# Substitutions in a minibinder against a bacterial DUF433 domain-containing protein

Target, the DUF433 domain-containing protein: MRIQIPATVDLAKYIETSMFGDRPHIRGRRVPVATIVHSACSQQWGVSELAYQFSLSEAEVLAALLYYEEHKGDIEAQEMVYQAELDRMNGLYGKD

Starting minibinder: PPNTVDIEVEVEEGGVVEAEVNGEEFEVKLGKKPKSLRELLIEILLELIKRVKDPKELEKILRAAMSLFEQAQ

The predicted pose of the binder on its target:
Amino acid sequence: MRIQIPATVDLAKYIETSMFGDRPHIRGRRVPVATIVHSACSQQWGVSELAYQFSLSEAEVLAALLYYEEHKGDIEAQEMVYQAELDRMNGLYGKD
Amino acid sequence: PPNTVDIEVEVEEGGVVEAEVNGEEFEVKLGKKPKSLRELLIEILLELIKRVKDPKELEKILRAAMSLFEQAQ
């Protein structure tokens, strides 16, 4: 049996970004895409487990994973800048 | 077409499914009998998400899985 499945979806239904560089996150929630992807890797969670753990639908989880694949470079660059800012702040305030 | 995923499915005994997705063959063992074709396809695509390494193929499989979750039954 052969089936063709459309691979066209509207990620704007699930993912929000800001004009001013807020991390991409699930619409209506403050769960960043990068947080979902990091947890998938570190915990080795599949889609259903991610949905359970983050209290998201499976569609929302898939949207985060897809958004990451489509914007991996931009997200990684943003995370690098975010990490560098944290390190700079730790140099100013985080030393004991 | 570039915005579709082609799945060829043969259901075998013992809950084993042979699937060909965009020319690549997979065997998938189902834990339970799916109640519908939609559920079967979802399970195949979720399993492939775990296995596929090529970013462009993974992107297509993710889009296809989302498409199935958005459809009304």

All structures and binding effects described here are computed predictions, not measurements.

## Met66 to Ile

Changing methionine 66 to isoleucine makes predicted binding stronger. From the binder's second helix, isoleucine still touches target Val9, Tyr14, Leu62, Ala63 and Leu66 but loses Leu11, while binder Arg63 gains target Val9. A less flexible hydrophobic side chain may suit this pocket. This mutant becomes the working design.

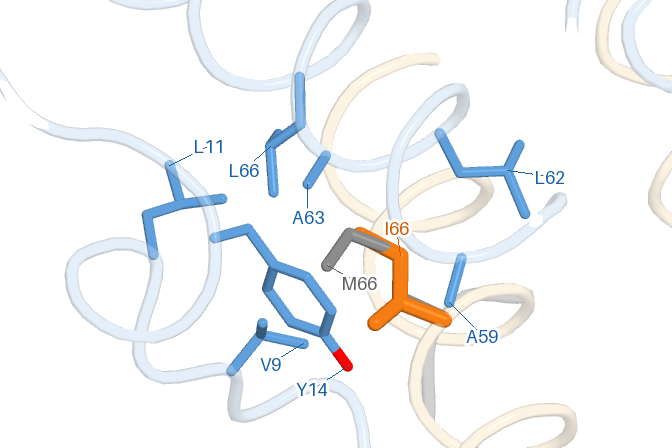
Methionine 66 (gray) to isoleucine (orange), with target residues including Val9, Tyr14 and Leu62 in blue. Dashes in these pictures mark polar contacts in a single prediction; the text counts only contacts that most of the models share.

## Lys60 to Glu, Leu62 to Pro, Ile66 to Tyr, Glu70 to Gln

Together, lysine 60 to glutamate, leucine 62 to proline, isoleucine 66 to tyrosine and glutamate 70 to glutamine rank far worse. No reliable binding arrangement emerges. Proline probably disrupts the second helix where leucine met target Leu65 and Leu66, tyrosine may overfill the pocket, and glutamine cannot keep the salt bridge to target Lys13.

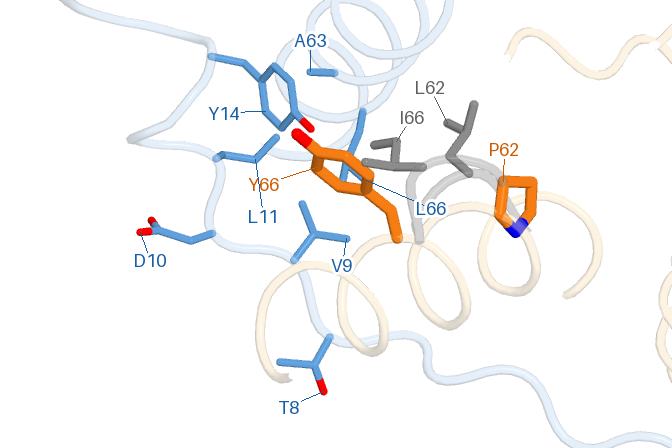
Isoleucine 66 to tyrosine and leucine 62 to proline, overlaid on the earlier pose near target Tyr14 and Leu66.

## Val5 to Ile, Glu59 to Trp

With valine 5 to isoleucine and glutamate 59 to tryptophan, the modelled interface deteriorates sharply. Isoleucine keeps the strand's backbone hydrogen bond to target Ile5 and adds packing there. Tryptophan removes a like-charge pairing with target Glu70 and lies against Leu66, Glu69 and Glu70. These apparent gains leave the result unexplained.

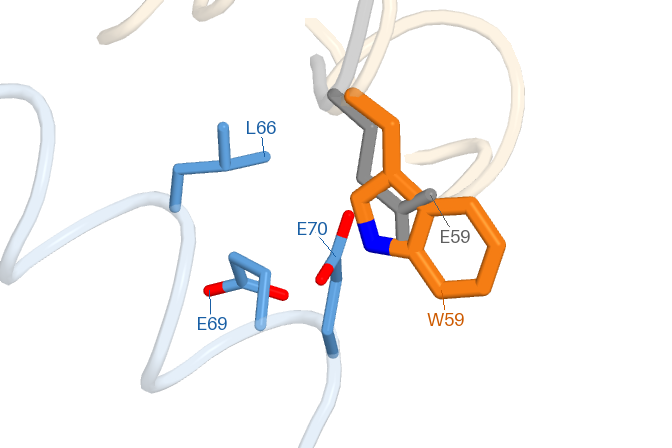
Glutamate 59 to tryptophan beside target Leu66, Glu69 and Glu70.

## Leu68 to Val

Leucine 68 to valine ranks better and is carried forward. Both side chains reach target Ile5 from the second helix, and binder Leu37 loses its packing against target Ile3, so the contacts offer no clear reason.

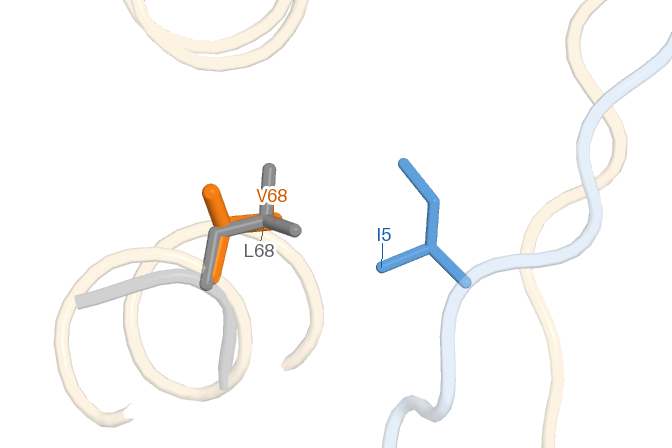
Leucine 68 to valine beside target Ile5.

## Thr4 to Met, Ile7 to Leu, Leu58 to Lys, Ala64 to Met

Combining threonine 4 to methionine, isoleucine 7 to leucine, leucine 58 to lysine and alanine 64 to methionine improves the modelled interface. On the binder's strand, Met4 covers target Gln4, Ile5 and Pro6, where threonine made little contact. Positions 7 and 64 still touch target Ile5, and Lys58 brings positive charge to an existing contact with target Glu69. Packing and charge may both help, but no substitution is isolated. All four enter the working design.

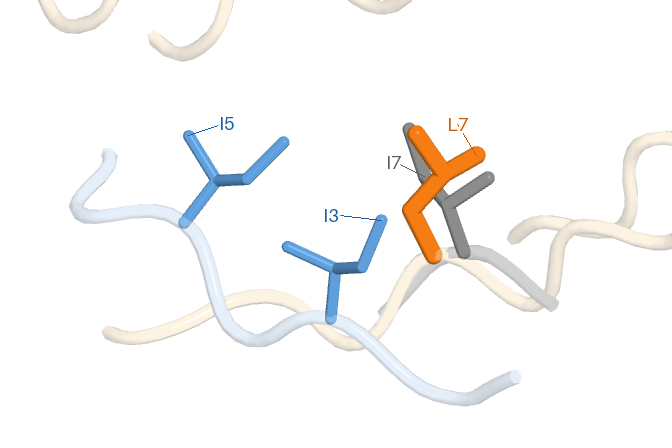
Isoleucine 7 to leucine near target Ile3 and Ile5.

## Glu8 to Asp

Glutamate 8 to aspartate leaves predicted binding about the same. The shorter strand residue stays against target Arg2 and adds a salt bridge, while binder Asn3 gains a hydrogen bond to target Thr8. Competition from water may limit their value. Glu8 stays.

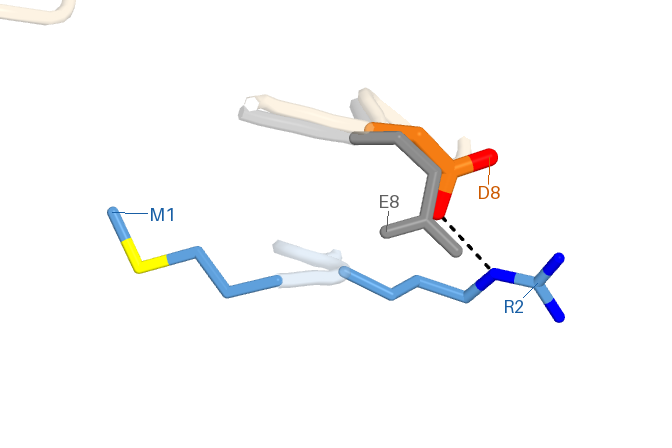
Glutamate 8 to aspartate near target Met1 and Arg2.

## Val5 to Leu

After changing valine 5 to leucine, predicted binding is weaker. The backbone hydrogen bond to target Ile5 persists. Binder Leu37 gains packing against target Met1, while binder Ser67 loses it against target Pro6. Reduced strand preference is at best a partial explanation, since strand-friendly isoleucine also fares poorly here, albeit alongside another substitution.

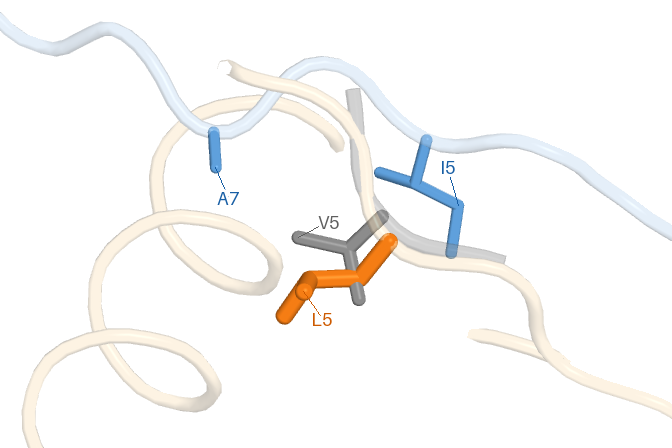
Valine 5 to leucine near target Ile5 and Ala7.

## Leu37 to Glu, Phe69 to Gln

The mutant with leucine 37 to glutamate and phenylalanine 69 to glutamine ranks far worse. Glutamine trades aromatic packing against target Glu58 and Leu62 for a hydrogen bond to Glu58. In the first helix, Glu37 sets a charge against target Met1, which leucine only grazed. Either loss of hydrophobic character could be responsible.

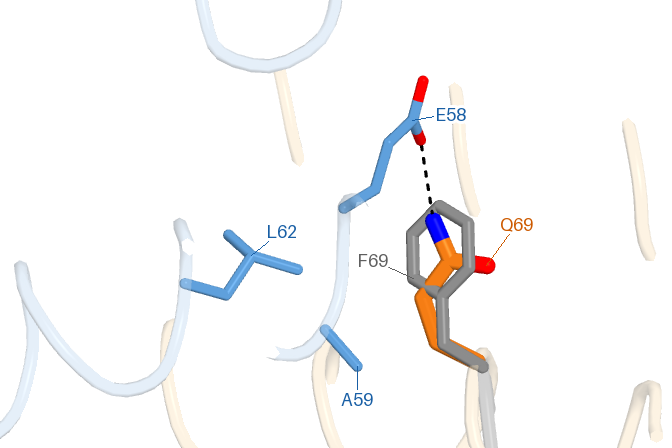
Phenylalanine 69 to glutamine near target Glu58, Ala59 and Leu62.

## Pro2 to Arg, Met4 to Pro, Ile49 to Val, Glu70 to Asp

Proline 2 to arginine, methionine 4 to proline, isoleucine 49 to valine and glutamate 70 to aspartate together make predicted binding much weaker. Pro4 gives up most packing against target Gln4, Ile5 and Pro6 and may distort the strand, making it a plausible but unproven cause. Binder positions 2 and 49 have little contact before or after, and Asp70 preserves the bonds to target Lys13 and Tyr14.

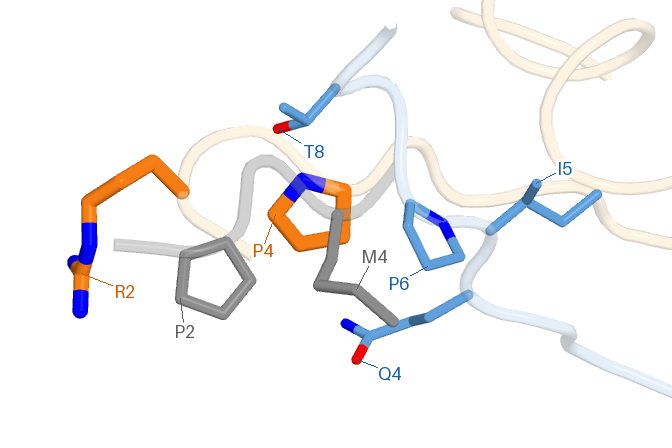
Methionine 4 to proline and proline 2 to arginine, with target Gln4, Ile5, Pro6 and Thr8.

## Pro55 to Asp, Met64 to Trp

On changing proline 55 to aspartate and methionine 64 to tryptophan, the modelled interface deteriorates greatly. Asp55 forms a salt bridge with target Lys72 but approaches the like-charged Glu69. Trp64 reaches target Ala7 as well as Ile5, while binder Leu41 and Ser67 lose packing against target Ile5 and Pro6, respectively. Repulsion, crowding or both may be at work.

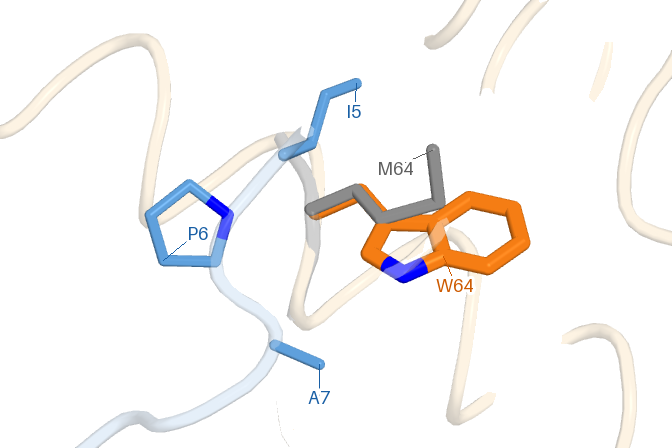
Methionine 64 to tryptophan near target Ile5, Pro6 and Ala7.

## Leu37 to Ile

Leucine 37 to isoleucine ranks about level and is not kept. Isoleucine rests against target Met1, whereas leucine only brushes Met1 and Ile3. Either hydrophobic shape seems acceptable.

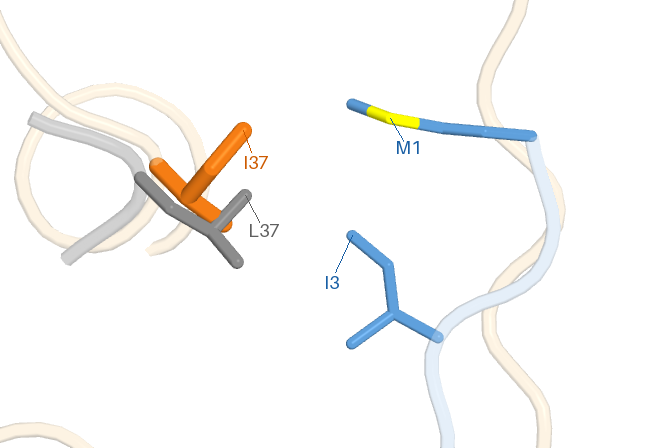
Leucine 37 to isoleucine near target Met1 and Ile3.

## Leu7 to Arg, Arg63 to Gln

With leucine 7 to arginine and arginine 63 to glutamine, predicted binding is far weaker. The binder cannot be placed with confidence. Leu7 normally meets target Ile5, probably a poor neighbour for a charge. Arg63 lies along target Ala7, Val9 and Leu66 and makes a salt bridge to target Glu70 that glutamine cannot form.

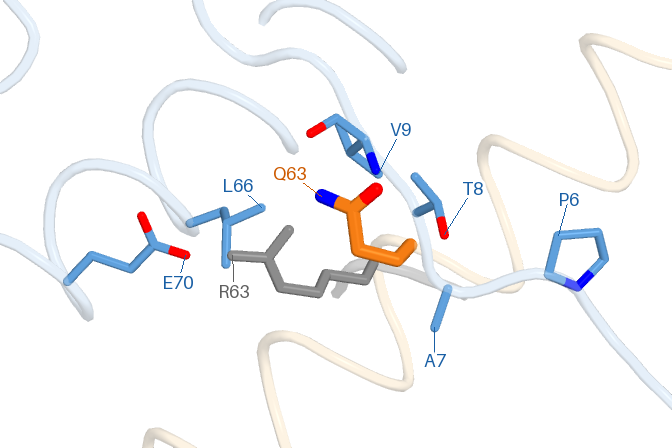
Arginine 63 to glutamine, overlaid on the earlier pose near target Ala7, Val9, Leu66 and Glu70.

## Leu45 to Ala, Lys58 to Glu

Leucine 45 to alanine plus lysine 58 to glutamate ranks much worse. Position 58 still touches target Glu69, now with a charge that likely repels it. Ala45 loses a faint contact with target Ile5 and may loosen the binder's core. Binder Asp6 and Glu8 also stop packing against target Arg2.

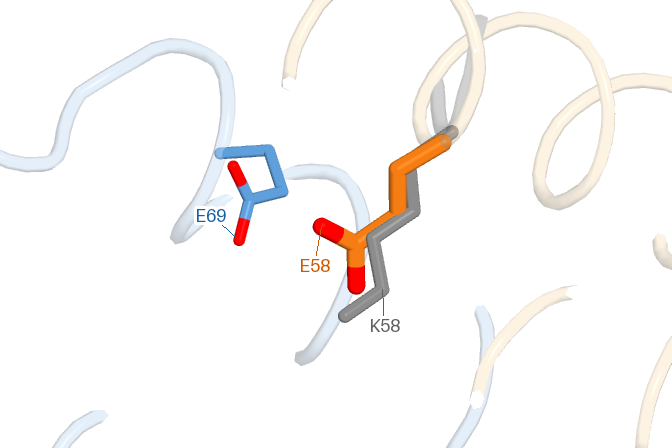
Lysine 58 to glutamate beside target Glu69.

## Ile66 to Phe

Isoleucine 66 to phenylalanine makes the modelled interface deteriorate severely. The ring retains target Val9, Tyr14, Leu62 and Ala63 but loses Leu66. Binder Leu41 and Lys58 also lose target Ile5 and Glu69, respectively. The pocket appears too tight for an aromatic ring, consistent with the earlier tyrosine-containing mutant.

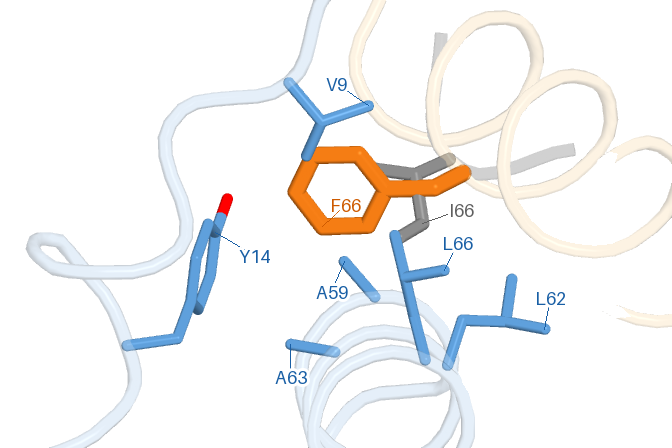
Isoleucine 66 to phenylalanine among target Val9, Tyr14, Leu62, Ala63 and Leu66.

## Val52 to Thr, Glu59 to Lys

After valine 52 to threonine and glutamate 59 to lysine, predicted binding is essentially unchanged. Neither residue at loop position 52 holds a contact with the target. Lys59 keeps target Leu66 and Glu70, adds Glu69 and removes the like-charge pairing, which may therefore cost little. Neither substitution is kept.

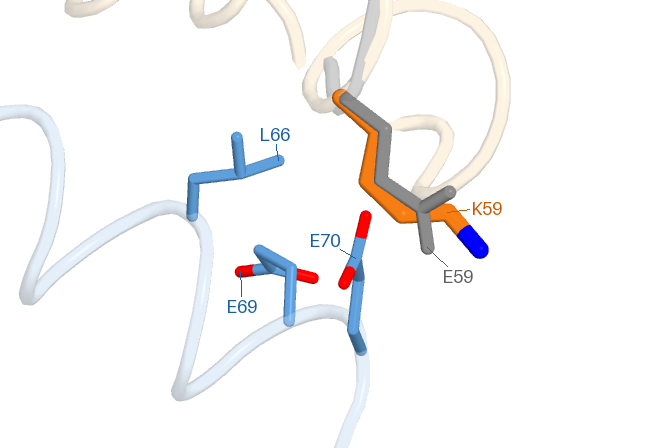
Glutamate 59 to lysine beside target Leu66, Glu69 and Glu70.

## Gln71 to Met

Glutamine 71 to methionine leaves the modelled interface much as it was. Neither side chain consistently reaches the target from the binder's tail, which likely explains the indifference. Gln71 stays.

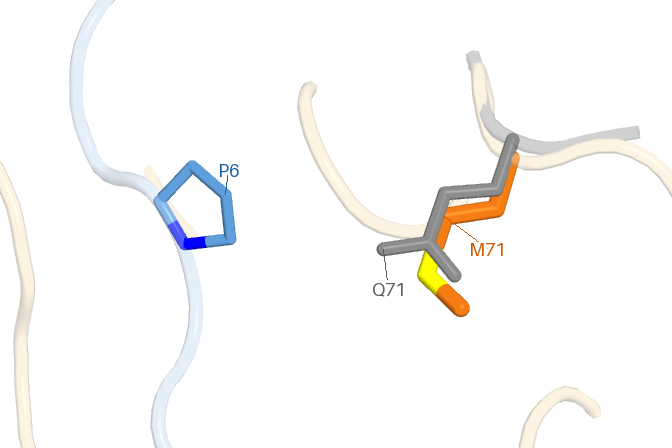
Glutamine 71 to methionine, with target Pro6.

## Val9 to Phe, Val68 to Leu

With valine 9 to phenylalanine and valine 68 to leucine, predicted binding is stronger. Phe9 keeps the backbone hydrogen bond to target Met1 and adds packing against it. Binder Glu10 gains a hydrogen bond to that residue's backbone, binder Asn3 bonds to target Thr8, and binder Val5 meets target Ala7. Position 68 still touches target Ile5. Because restoring leucine undoes an earlier gain, Phe9 is the likelier contributor, though it is not tested alone. Both join the working design.

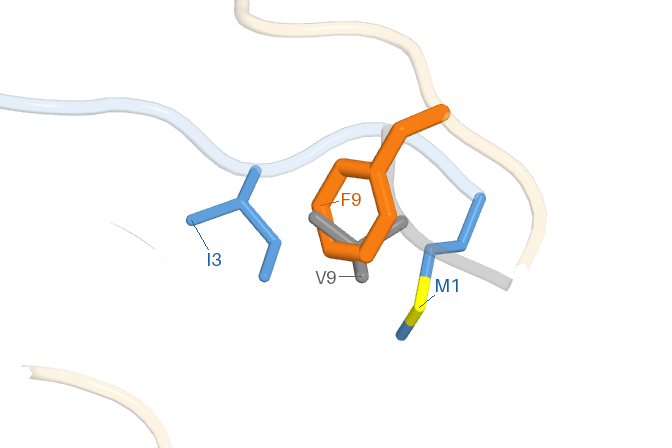
Valine 9 to phenylalanine near target Met1 and Ile3.

## Ala65 to Ile

Alanine 65 to isoleucine ranks far worse. Both residues touch target Leu62, but contacts shift elsewhere: among other changes, binder Leu46 loses target Val47 and binder Asn3 loses target Thr8, while binder Arg63 bonds to the backbone of target Val9. The added bulk may push the second helix out of position.

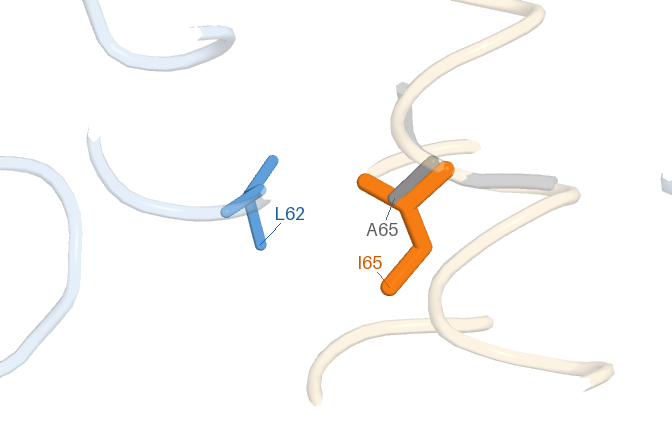
Alanine 65 to isoleucine beside target Leu62.

## The final design and what the target wants

The best design is the mutant that adds Phe9 and restores Leu68. It ranks far better than the start, with a confidently predicted interface, and differs from it by Met4, Leu7, Phe9, Lys58, Met64 and Ile66.

Final sequence: PPNMVDLEFEVEEGGVVEAEVNGEEFEVKLGKKPKSLRELLIEILLELIKRVKDPKEKEKILRMAISLFEQAQ

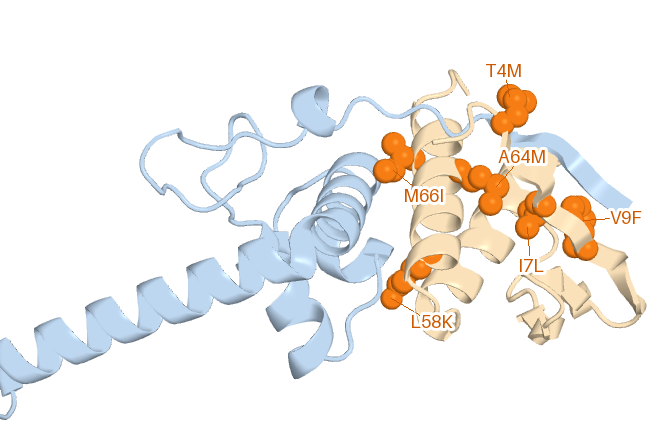
The final complex, with the target pale blue, the binder pale orange and changed side chains as orange spheres.

The predictions favor a binder strand paired with the target's N-terminal strand, with backbone hydrogen bonds from positions 5, 7 and 9 to target Ile5, Ile3 and Met1. Valine is preferred at 5, with larger hydrophobic side chains at 4, 7 and 9.

On the second helix, they favor isoleucine at 66 for the pocket around target Val9 and Tyr14, a small residue at 65, and hydrophobic residues at 62, 64, 68 and 69. Complementary charges surround this patch: binder Lys58, Arg63 and Glu70 face target Glu69, Glu70 and Lys13, respectively.

Single substitutions argue against phenylalanine at binder position 66, isoleucine at 65 and leucine at 5. Combined mutants suggest, less certainly, avoiding proline within the contacting strand or helix, tryptophan at 59 or 64, acidic residues near target Glu69, and polar replacements at 7, 37 or 69. Extra contacts alone do not ensure stronger predicted binding.